# Nanobody variants against a Terrabacteria luciferase domain-containing protein

The target was a luciferase domain-containing protein from the Terrabacteria group.

Target sequence: MNDTLLEHIEREVLGWQGVTTGDTGRGGLQFSYGRVELGHLHGSSFADLPFPKKVRDELIGQGLASVHPPLPDSGWVRRKMDGPEDAQAVIELFRMNYDRAKARAERRAALEKE

Starting nanobody, numbered sequentially rather than by an antibody scheme: QWQLVESGGGLVQAGGSLRLSCTASGFTFSDYSLGWYRQTAGNEREWVAFINTRGTTIYADSVKGRFTISRDNAKNTVYLQMNSLKPEDTAVYYCAALRFPRSGTVLPLRRYWGQGTPVTVSS

This is the structural model for those sequences.
């Protein structure tokens, strides 16, 4: 059985060490690393992901994501999921947040040691 | 200078098979996701198959079970094995390579297209 684009995103992101899922309460799927939300999917239509404002501005400026309409001045971005380029872009946006969350957790662990 | 060179297109009878190849140079192949797209006259280019840098594949519904995408990073080559061909598969097939930005350094999206290789499936 071949994956849908949504199933492809889910399987790849859940394969990363430490990633968990939860229900957004609106039929969406949320991905987290520890207590940090990496982003969430709105069915098979689009993804919303939180970034530092500077990164959000860069992503929008490069056309890799769009403004998040509910919170247009925030660090949130939106990306549609209409084809494999969109699906891969969504995976890379999740990866950016995963790498940042993991690096922050590793820095905290290093500080606790000494 | 970068290149993407497709080969393997041609004329084939319905029910037959073709294998398309696309050989890359001038960039770090393993950093790129690869795709095959096709275009018929009067229509937008449509995706057919996609393989990411981790080897995960996705197919358009119209080709699932008949087409297989694969990559050989040692040969800088992406392949499309097309089996059980139908007249509806007639198109110009394009190879594409895409590099997405990475965390820590925002590199621009890079997309390269090949020149296309025509495929005709006769009934």

Every structure and binding outcome described here was predicted by computation, and none was measured.

## Valine in place of Arg54

This CDR2 mutant was predicted to bind more weakly than the starting design, which remained the current lead. Arg54 had formed a salt bridge with target Glu12, although it also lay near the like charge of target Arg95. With valine, the binder could not be placed reliably. A short, neutral side chain cannot make that bridge, which probably mattered more than relieving the repulsion.

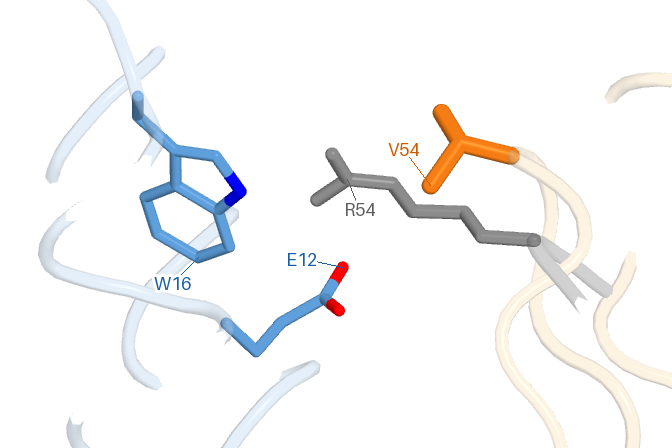
Valine in place of Arg54, near target Glu12 and Trp16, with the old side chain gray, the new one orange and target residues blue. Dashes in these pictures mark polar contacts in a single prediction; the discussion ignores those that don't recur across predictions.

## Isoleucine in place of both Thr56 and Pro108

Predicted affinity rose, and this mutant became the current lead. In CDR2, Ile56 lay against target His8 as threonine had. In CDR3, Pro108 had grazed target Gln62, whereas Ile108 had no lasting contact.

The binder shifted, bringing its Arg102 to target Met96 and Asp99 and its Leu107 to target Leu64. Binder Tyr37, Pro101 and Ser103 lost their respective contacts with target Glu85, Leu64 and Asp99. Removing a proline may have let CDR3 settle differently, but neither edit was tested alone.

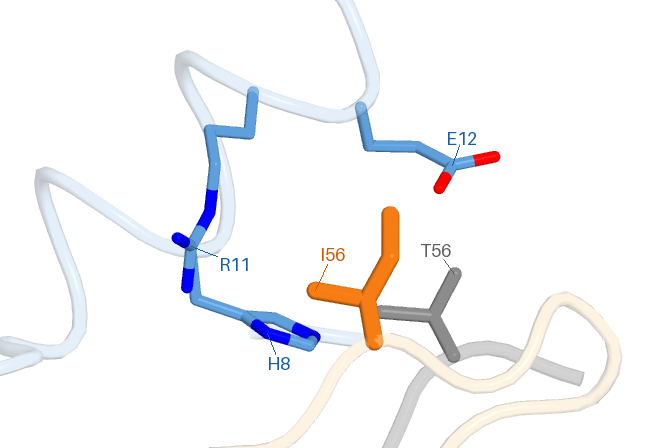
Isoleucine in place of Thr56, near target His8, Arg11 and Glu12.

## Glycine in place of Arg54 and Leu107, tyrosine in place of Thr105

These edits were expected to reduce affinity greatly. In the current lead, Arg54 paired with target Glu12. In CDR3, Thr105 touched target Val55 and hydrogen-bonded to target Glu58, while Leu107 rested on target Leu64 and Glu92. No dependable binding mode emerged, plausibly because the glycines stripped contacts from two loops at once.

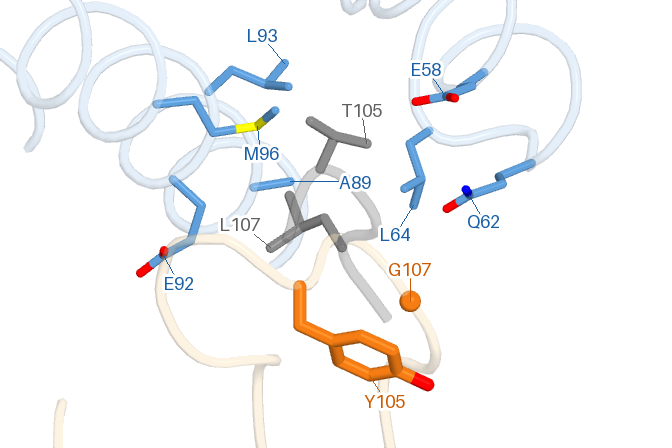
Glycine in place of Leu107 and tyrosine in place of Thr105, near target Glu58, Leu64 and Glu92.

## Valine in place of Ile58, glycine in place of Arg102

Predicted affinity fell sharply, and the binder's placement became uncertain. Ile58 in CDR2 had leaned on target His8, while Arg102 had covered target Met96 and formed a salt bridge with target Asp99. Valine has less reach than isoleucine, and glycine both removes a side chain and loosens the backbone, so either could have contributed.

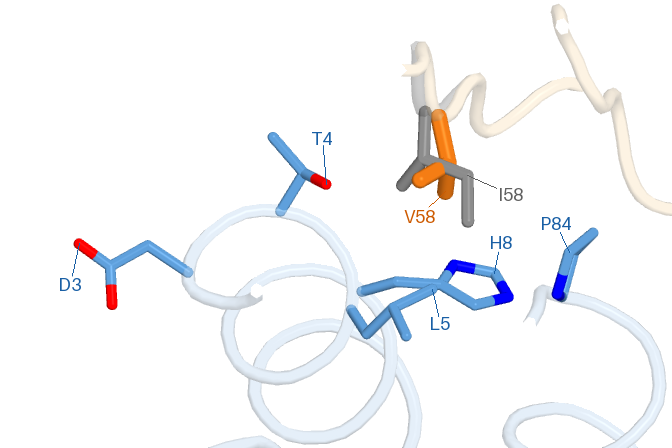
Valine in place of Ile58, near target Thr4, Leu5, His8 and Pro84.

## Isoleucine in place of Arg102

This edit left predicted affinity about the same and was not kept. Ile102 only brushed target Glu92 and Met96, the bridge to target Asp99 was gone, and binder Leu109 came away from target Glu85. That salt bridge therefore appeared dispensable in this background.

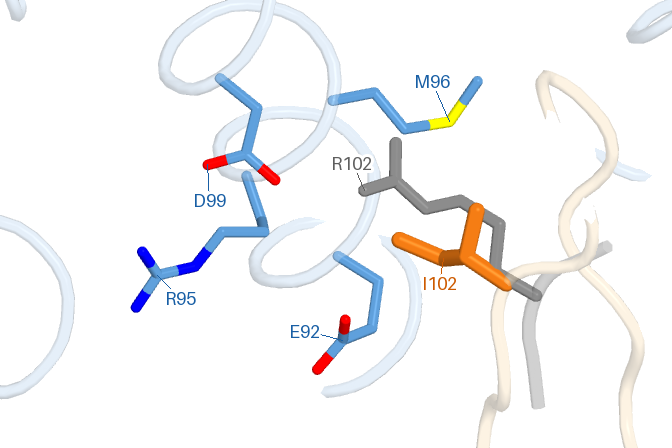
Isoleucine in place of Arg102, near target Glu92, Arg95, Met96 and Asp99.

## Asparagine in place of Tyr59, threonine in place of Phe100, lysine in place of Leu107

The mutant was predicted to bind far more weakly and gave no trustworthy complex. Tyr59 in CDR2 had made no stable contact, but Phe100 in CDR3 had lain across Gln88, Ala89 and Glu92 of a target helix. Losing that ring, or putting a charge where Leu107 met target Leu64, could have disrupted the packing.

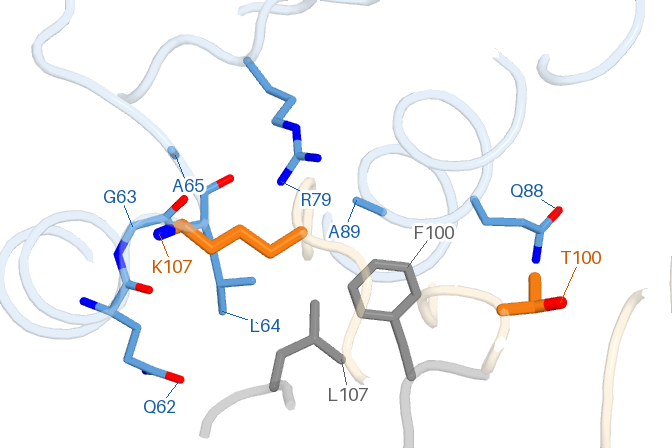
Lysine in place of Leu107 and threonine in place of Phe100, overlaid on the current lead's pose near target Leu64, Gln88 and Ala89.

## Valine in place of Ile56, lysine in place of Arg111

Predicted affinity held steady, and the current lead was retained. Val56 kept the contact with target His8 and added one with target Arg11. In CDR3, Lys111 preserved arginine's salt bridge to target Glu85. Both edits conserved the side chain's character, which likely explained the tolerance.

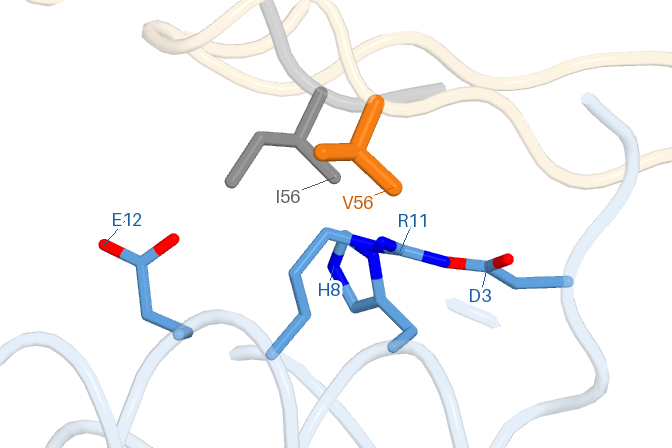
Valine in place of Ile56, near target His8 and Arg11.

## Histidine in place of Thr57, valine in place of Arg102, asparagine in place of Leu107

A large drop in affinity was predicted, with no convincing bound arrangement. Thr57 in CDR2 had only skimmed target Asp3, and Arg102 had already given up its salt bridge to the valine-like isoleucine without cost. Suspicion thus fell on polar asparagine replacing leucine against target Leu64, although this mutant did not isolate it.

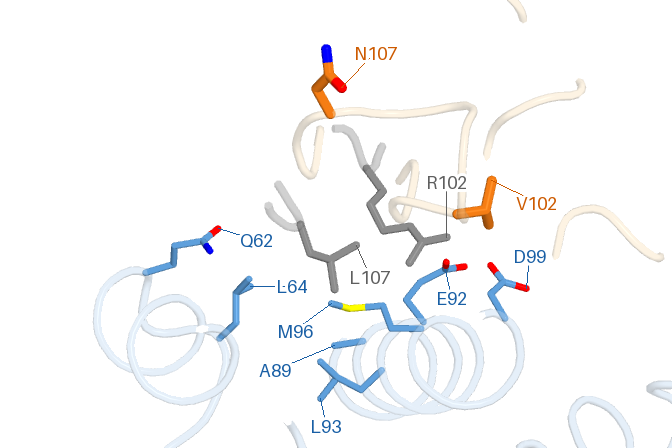
Asparagine in place of Leu107 and valine in place of Arg102, overlaid on the current lead's pose near target Leu64, Met96 and Asp99.

## Methionine in place of Ile58, glutamine in place of Arg102, lysine in place of Leu109

Together these were expected to reduce affinity substantially. The original residues had contacted the target at His8, at Met96 and Asp99, and at Glu85, respectively. Lysine in CDR3 might seem a natural partner for that glutamate, but the modelled complex was too uncertain to show a pairing or explain the loss.

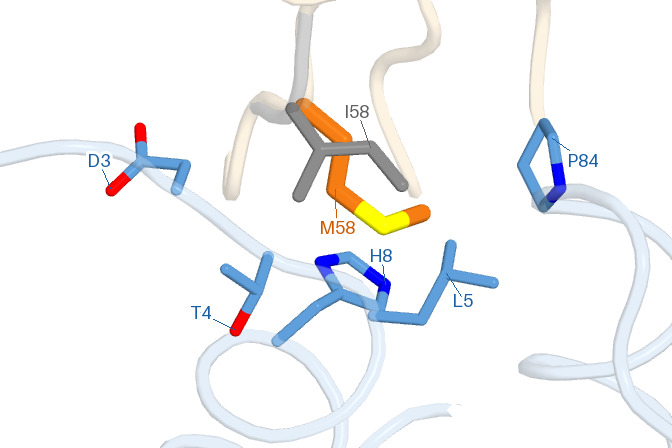
Methionine in place of Ile58, overlaid on the current lead's pose near target Thr4, Leu5 and His8.

## Asparagine in place of Thr57

No appreciable change in affinity was predicted, so threonine stayed. The residue traded a glancing contact with target Asp3 for one with target Arg11, as might be expected at the rim of an interface. Binder Thr105 gained a backbone hydrogen bond to target Gln62, and binder Arg111 took over from Leu109 in packing against target Glu85.

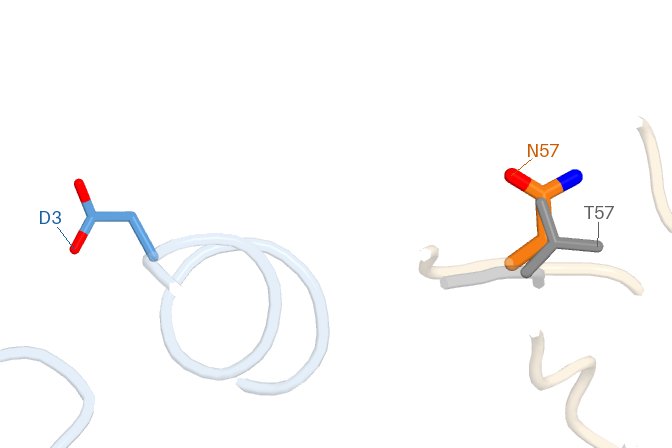
Asparagine in place of Thr57, near target Asp3.

## Histidine in place of Phe50, tryptophan in place of Arg102

This pair was predicted to bind much more weakly, with the binder's position unresolved. Phe50 in CDR2 had sat against target Pro84 and Gln88, a surface that the more polar histidine may suit poorly. Tryptophan may also have been too bulky for arginine's place beside target Met96 and Asp99.

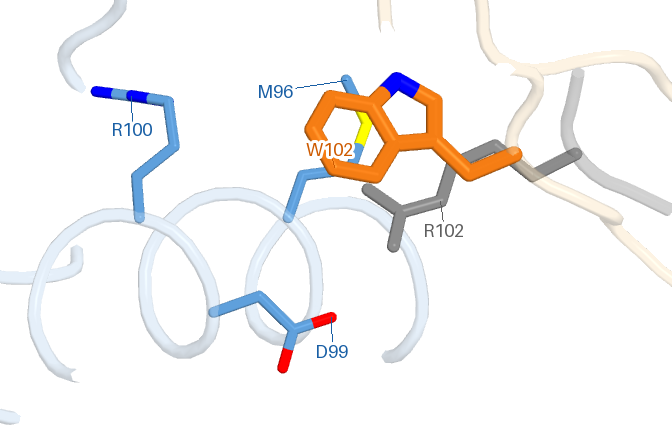
Tryptophan in place of Arg102, near target Met96, Asp99 and Arg100.

## Valine in place of Leu107

Predicted affinity was essentially unchanged, and leucine was retained. Val107 no longer lay against target Glu92, but it still met target Leu64 and made a backbone hydrogen bond to target Gln62. Set beside the mutants carrying glycine, lysine or asparagine here, this suggested that hydrophobic character mattered more than exact size.

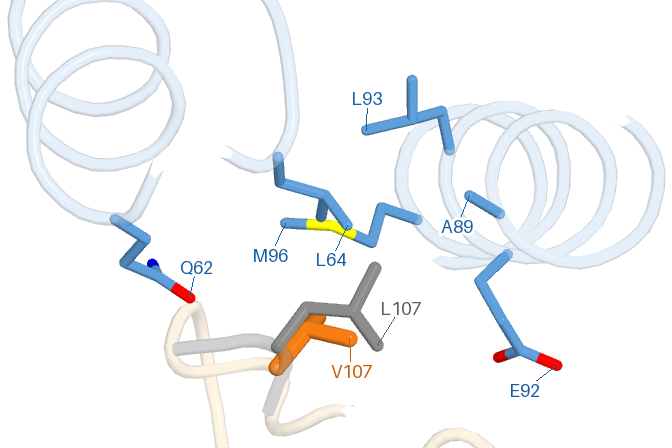
Valine in place of Leu107, near target Gln62, Leu64 and Glu92.

## Phenylalanine in place of Ile58

This single edit was expected to enhance affinity greatly, and the mutant became the current lead. Isoleucine had reached only target His8, whereas the ring spanned Thr4, Leu5 and His8 on the target's N-terminal helix. A broad, flat side chain apparently covered this surface better.

Binder Trp47 also gained contact with target Leu5, binder Ser33 with target Gln88, and binder Val106 with target Glu58. Binder Leu109 lost its packing against target Glu85.

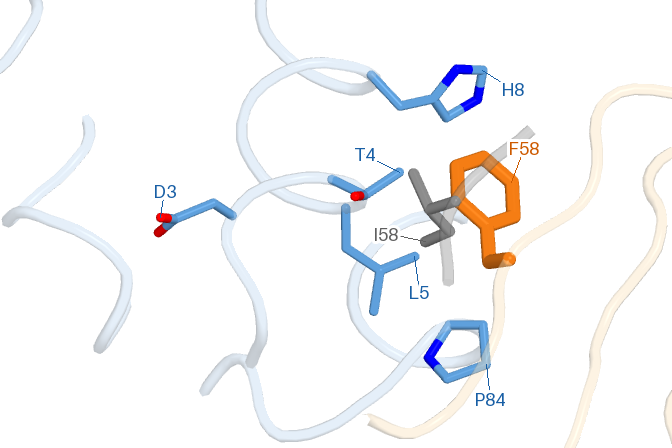
Phenylalanine in place of Ile58, near target Thr4, Leu5 and His8.

## Threonine in place of Ser33, leucine in place of both Arg99 and Pro101

The mutant was predicted to bind more tightly and was carried forward as the current lead. None of the new residues held a steady target contact. Ser33 in CDR1 had hydrogen-bonded to target Gln88, Arg99 in CDR3 had just reached the same residue, and Pro101 had lacked a regular partner.

Nearby, binder Phe100 extended onto target Glu85, and binder Arg102 gained a salt bridge to target Glu92 while approaching the like-charged target Arg95. Binder Val106 left target Glu58. The benefit may have come indirectly through the shape of CDR3 and could not be assigned to one edit.

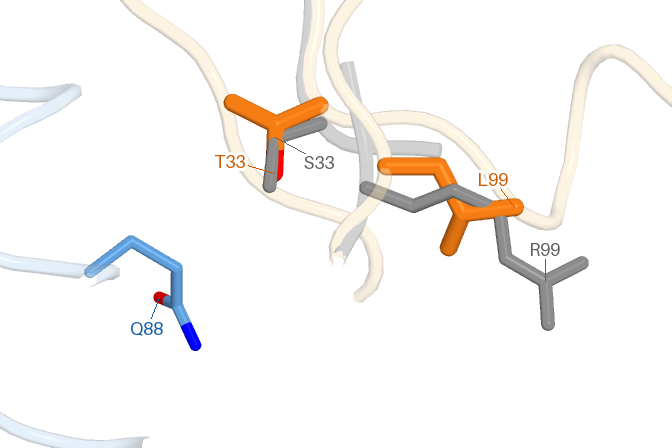
Threonine in place of Ser33 and leucine in place of Arg99, near target Gln88.

## Histidine in place of Phe100

Predicted affinity fell steeply. Histidine still lay against target Gln88 and Glu92 but lost phenylalanine's contacts with target Glu85 and Ala89. Binder Leu109 moved from target Glu85 to Leu64 and Ala89, and binder Tyr59 lost a backbone hydrogen bond to target Asn2. Despite its glutamates, this helix face seemed to favor a nonpolar ring, probably because alanine and the carbon stems of the polar side chains form a greasy surface.

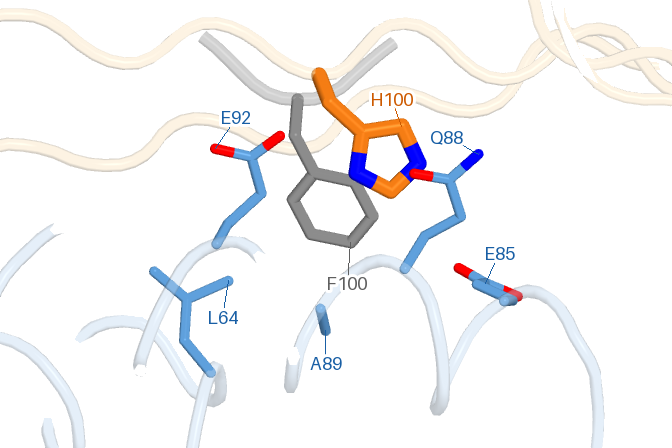
Histidine in place of Phe100, near target Glu85, Gln88, Ala89 and Glu92.

## Isoleucine in place of Phe50, lysine in place of Arg54, leucine in place of Phe58

Much weaker binding was predicted for this combination. Ile50 still touched target Pro84, and Lys54 kept the bridge to target Glu12. Leu58 met target Asp3 and His8 but no longer Thr4 or Leu5. Binder Trp47 also left target Leu5, and binder Phe100 left target Glu85. Poorer coverage of the N-terminal helix was a plausible cause, though the other two edits may have shared in it.

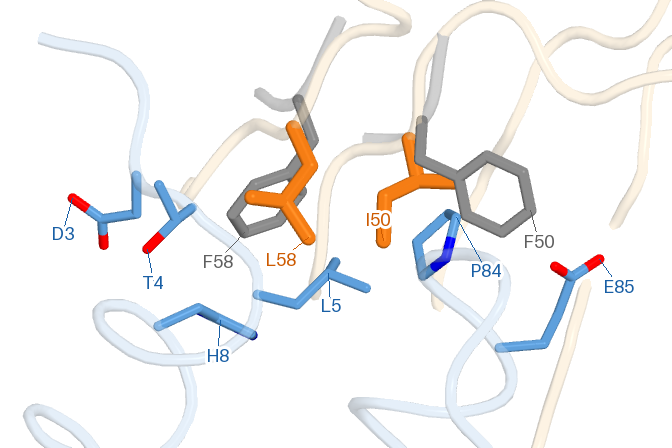
Leucine in place of Phe58 and isoleucine in place of Phe50, near target Thr4, Leu5, His8 and Pro84.

## Asparagine in place of Arg54, tryptophan in place of both Gly104 and Leu109

These edits were expected to reduce affinity severely. In CDR3, Trp104 reached target Ala103, where glycine had only grazed target Met96, and Trp109 added target Leu64 to the existing contact with Glu85. Asn54, however, lost the bridge to target Glu12, and binder Trp47 and Leu107 parted from target Leu5 and Met96, respectively. The added bulk either failed to offset these losses or helped cause them.

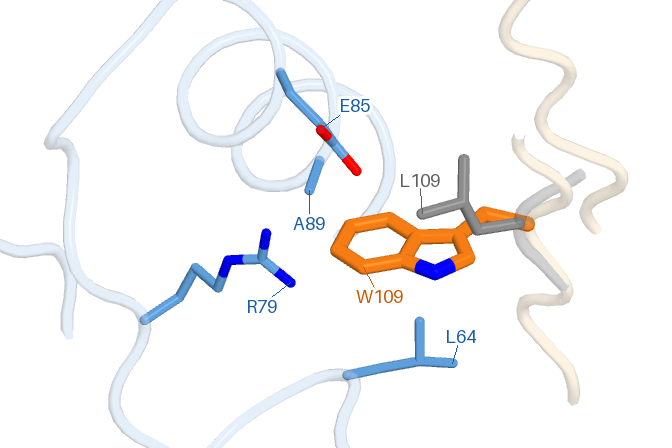
Tryptophan in place of Leu109, near target Leu64, Arg79, Glu85 and Ala89.

## Leucine in place of Tyr59

This mutant was predicted to bind about as tightly as the current lead and was not adopted. The backbone hydrogen bond to target Asn2 survived, although binder Phe100 slipped off target Glu85. A contact made through the backbone probably placed few demands on the side chain.

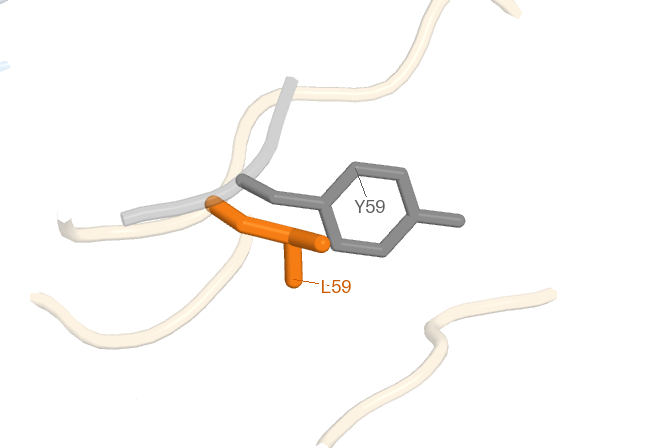
Leucine in place of Tyr59, with no target residue close enough to be drawn.

## Leucine in place of Phe50, glutamate in place of both Arg54 and Arg102

Predicted affinity fell a long way, and no reliable complex was obtained. Arg54 had paired with target Glu12, and Arg102 with target Glu92 and Asp99, so reversing both charges likely turned attraction into repulsion. Any cost of removing the Phe50 ring from target Pro84 could not be separated out.

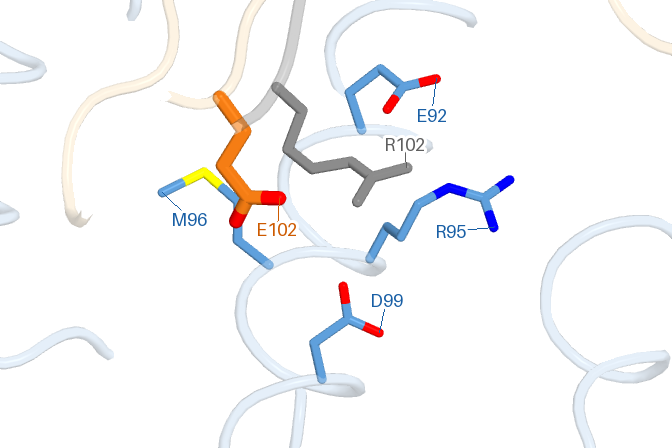
Glutamate in place of Arg102, near target Glu92, Arg95, Met96 and Asp99.

## The final design and what the predictions favored

The best design overall carried threonine in place of Ser33, isoleucine in place of Thr56 and Pro108, phenylalanine in place of Ile58, and leucine in place of Arg99 and Pro101. It was predicted to bind far more tightly than the starting design, through a confidently modelled interface.

Final sequence: QWQLVESGGGLVQAGGSLRLSCTASGFTFSDYTLGWYRQTAGNEREWVAFINTRGITFYADSVKGRFTISRDNAKNTVYLQMNSLKPEDTAVYYCAALLFLRSGTVLILRRYWGQGTPVTVSS

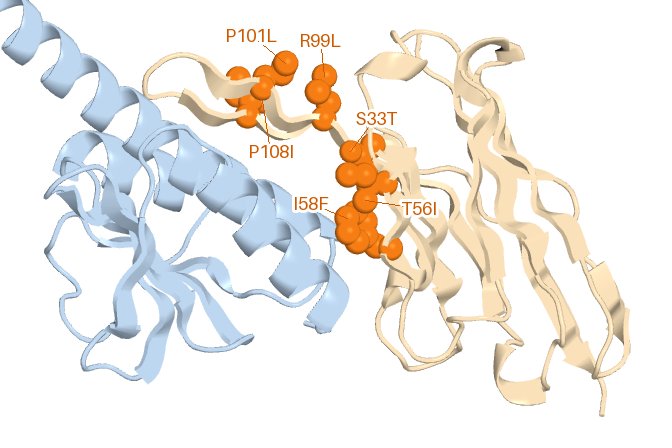
The whole final complex, with the target pale blue, the binder pale orange and side chains that differ from the start as orange spheres.

The predictions most clearly favored phenylalanine at two binder positions: 58, against target Thr4, Leu5 and His8, and 100, against target Glu85, Gln88, Ala89 and Glu92. A single-edit mutant supported each. Binder Trp47 and Phe50 extended the packing over target Pro84, though neither was tested alone. Binder position 107 accepted leucine or valine against target Leu64.

Among charged contacts, the predictions favored arginine at binder position 54, opposite target Glu12. Arginine or lysine served at binder position 111, opposite target Glu85. Binder Arg102 also made salt bridges, but isoleucine had matched it in an earlier lead. Binder positions 56, 57 and 59 tolerated modest edits.

The changes to avoid, by these predictions, were removing or reversing the charge at binder position 54 and using a smaller, more polar side chain at 100. On the weaker evidence of combined edits, they also disfavored replacing phenylalanine at 50 or 58 and putting glycine or a polar residue at 107.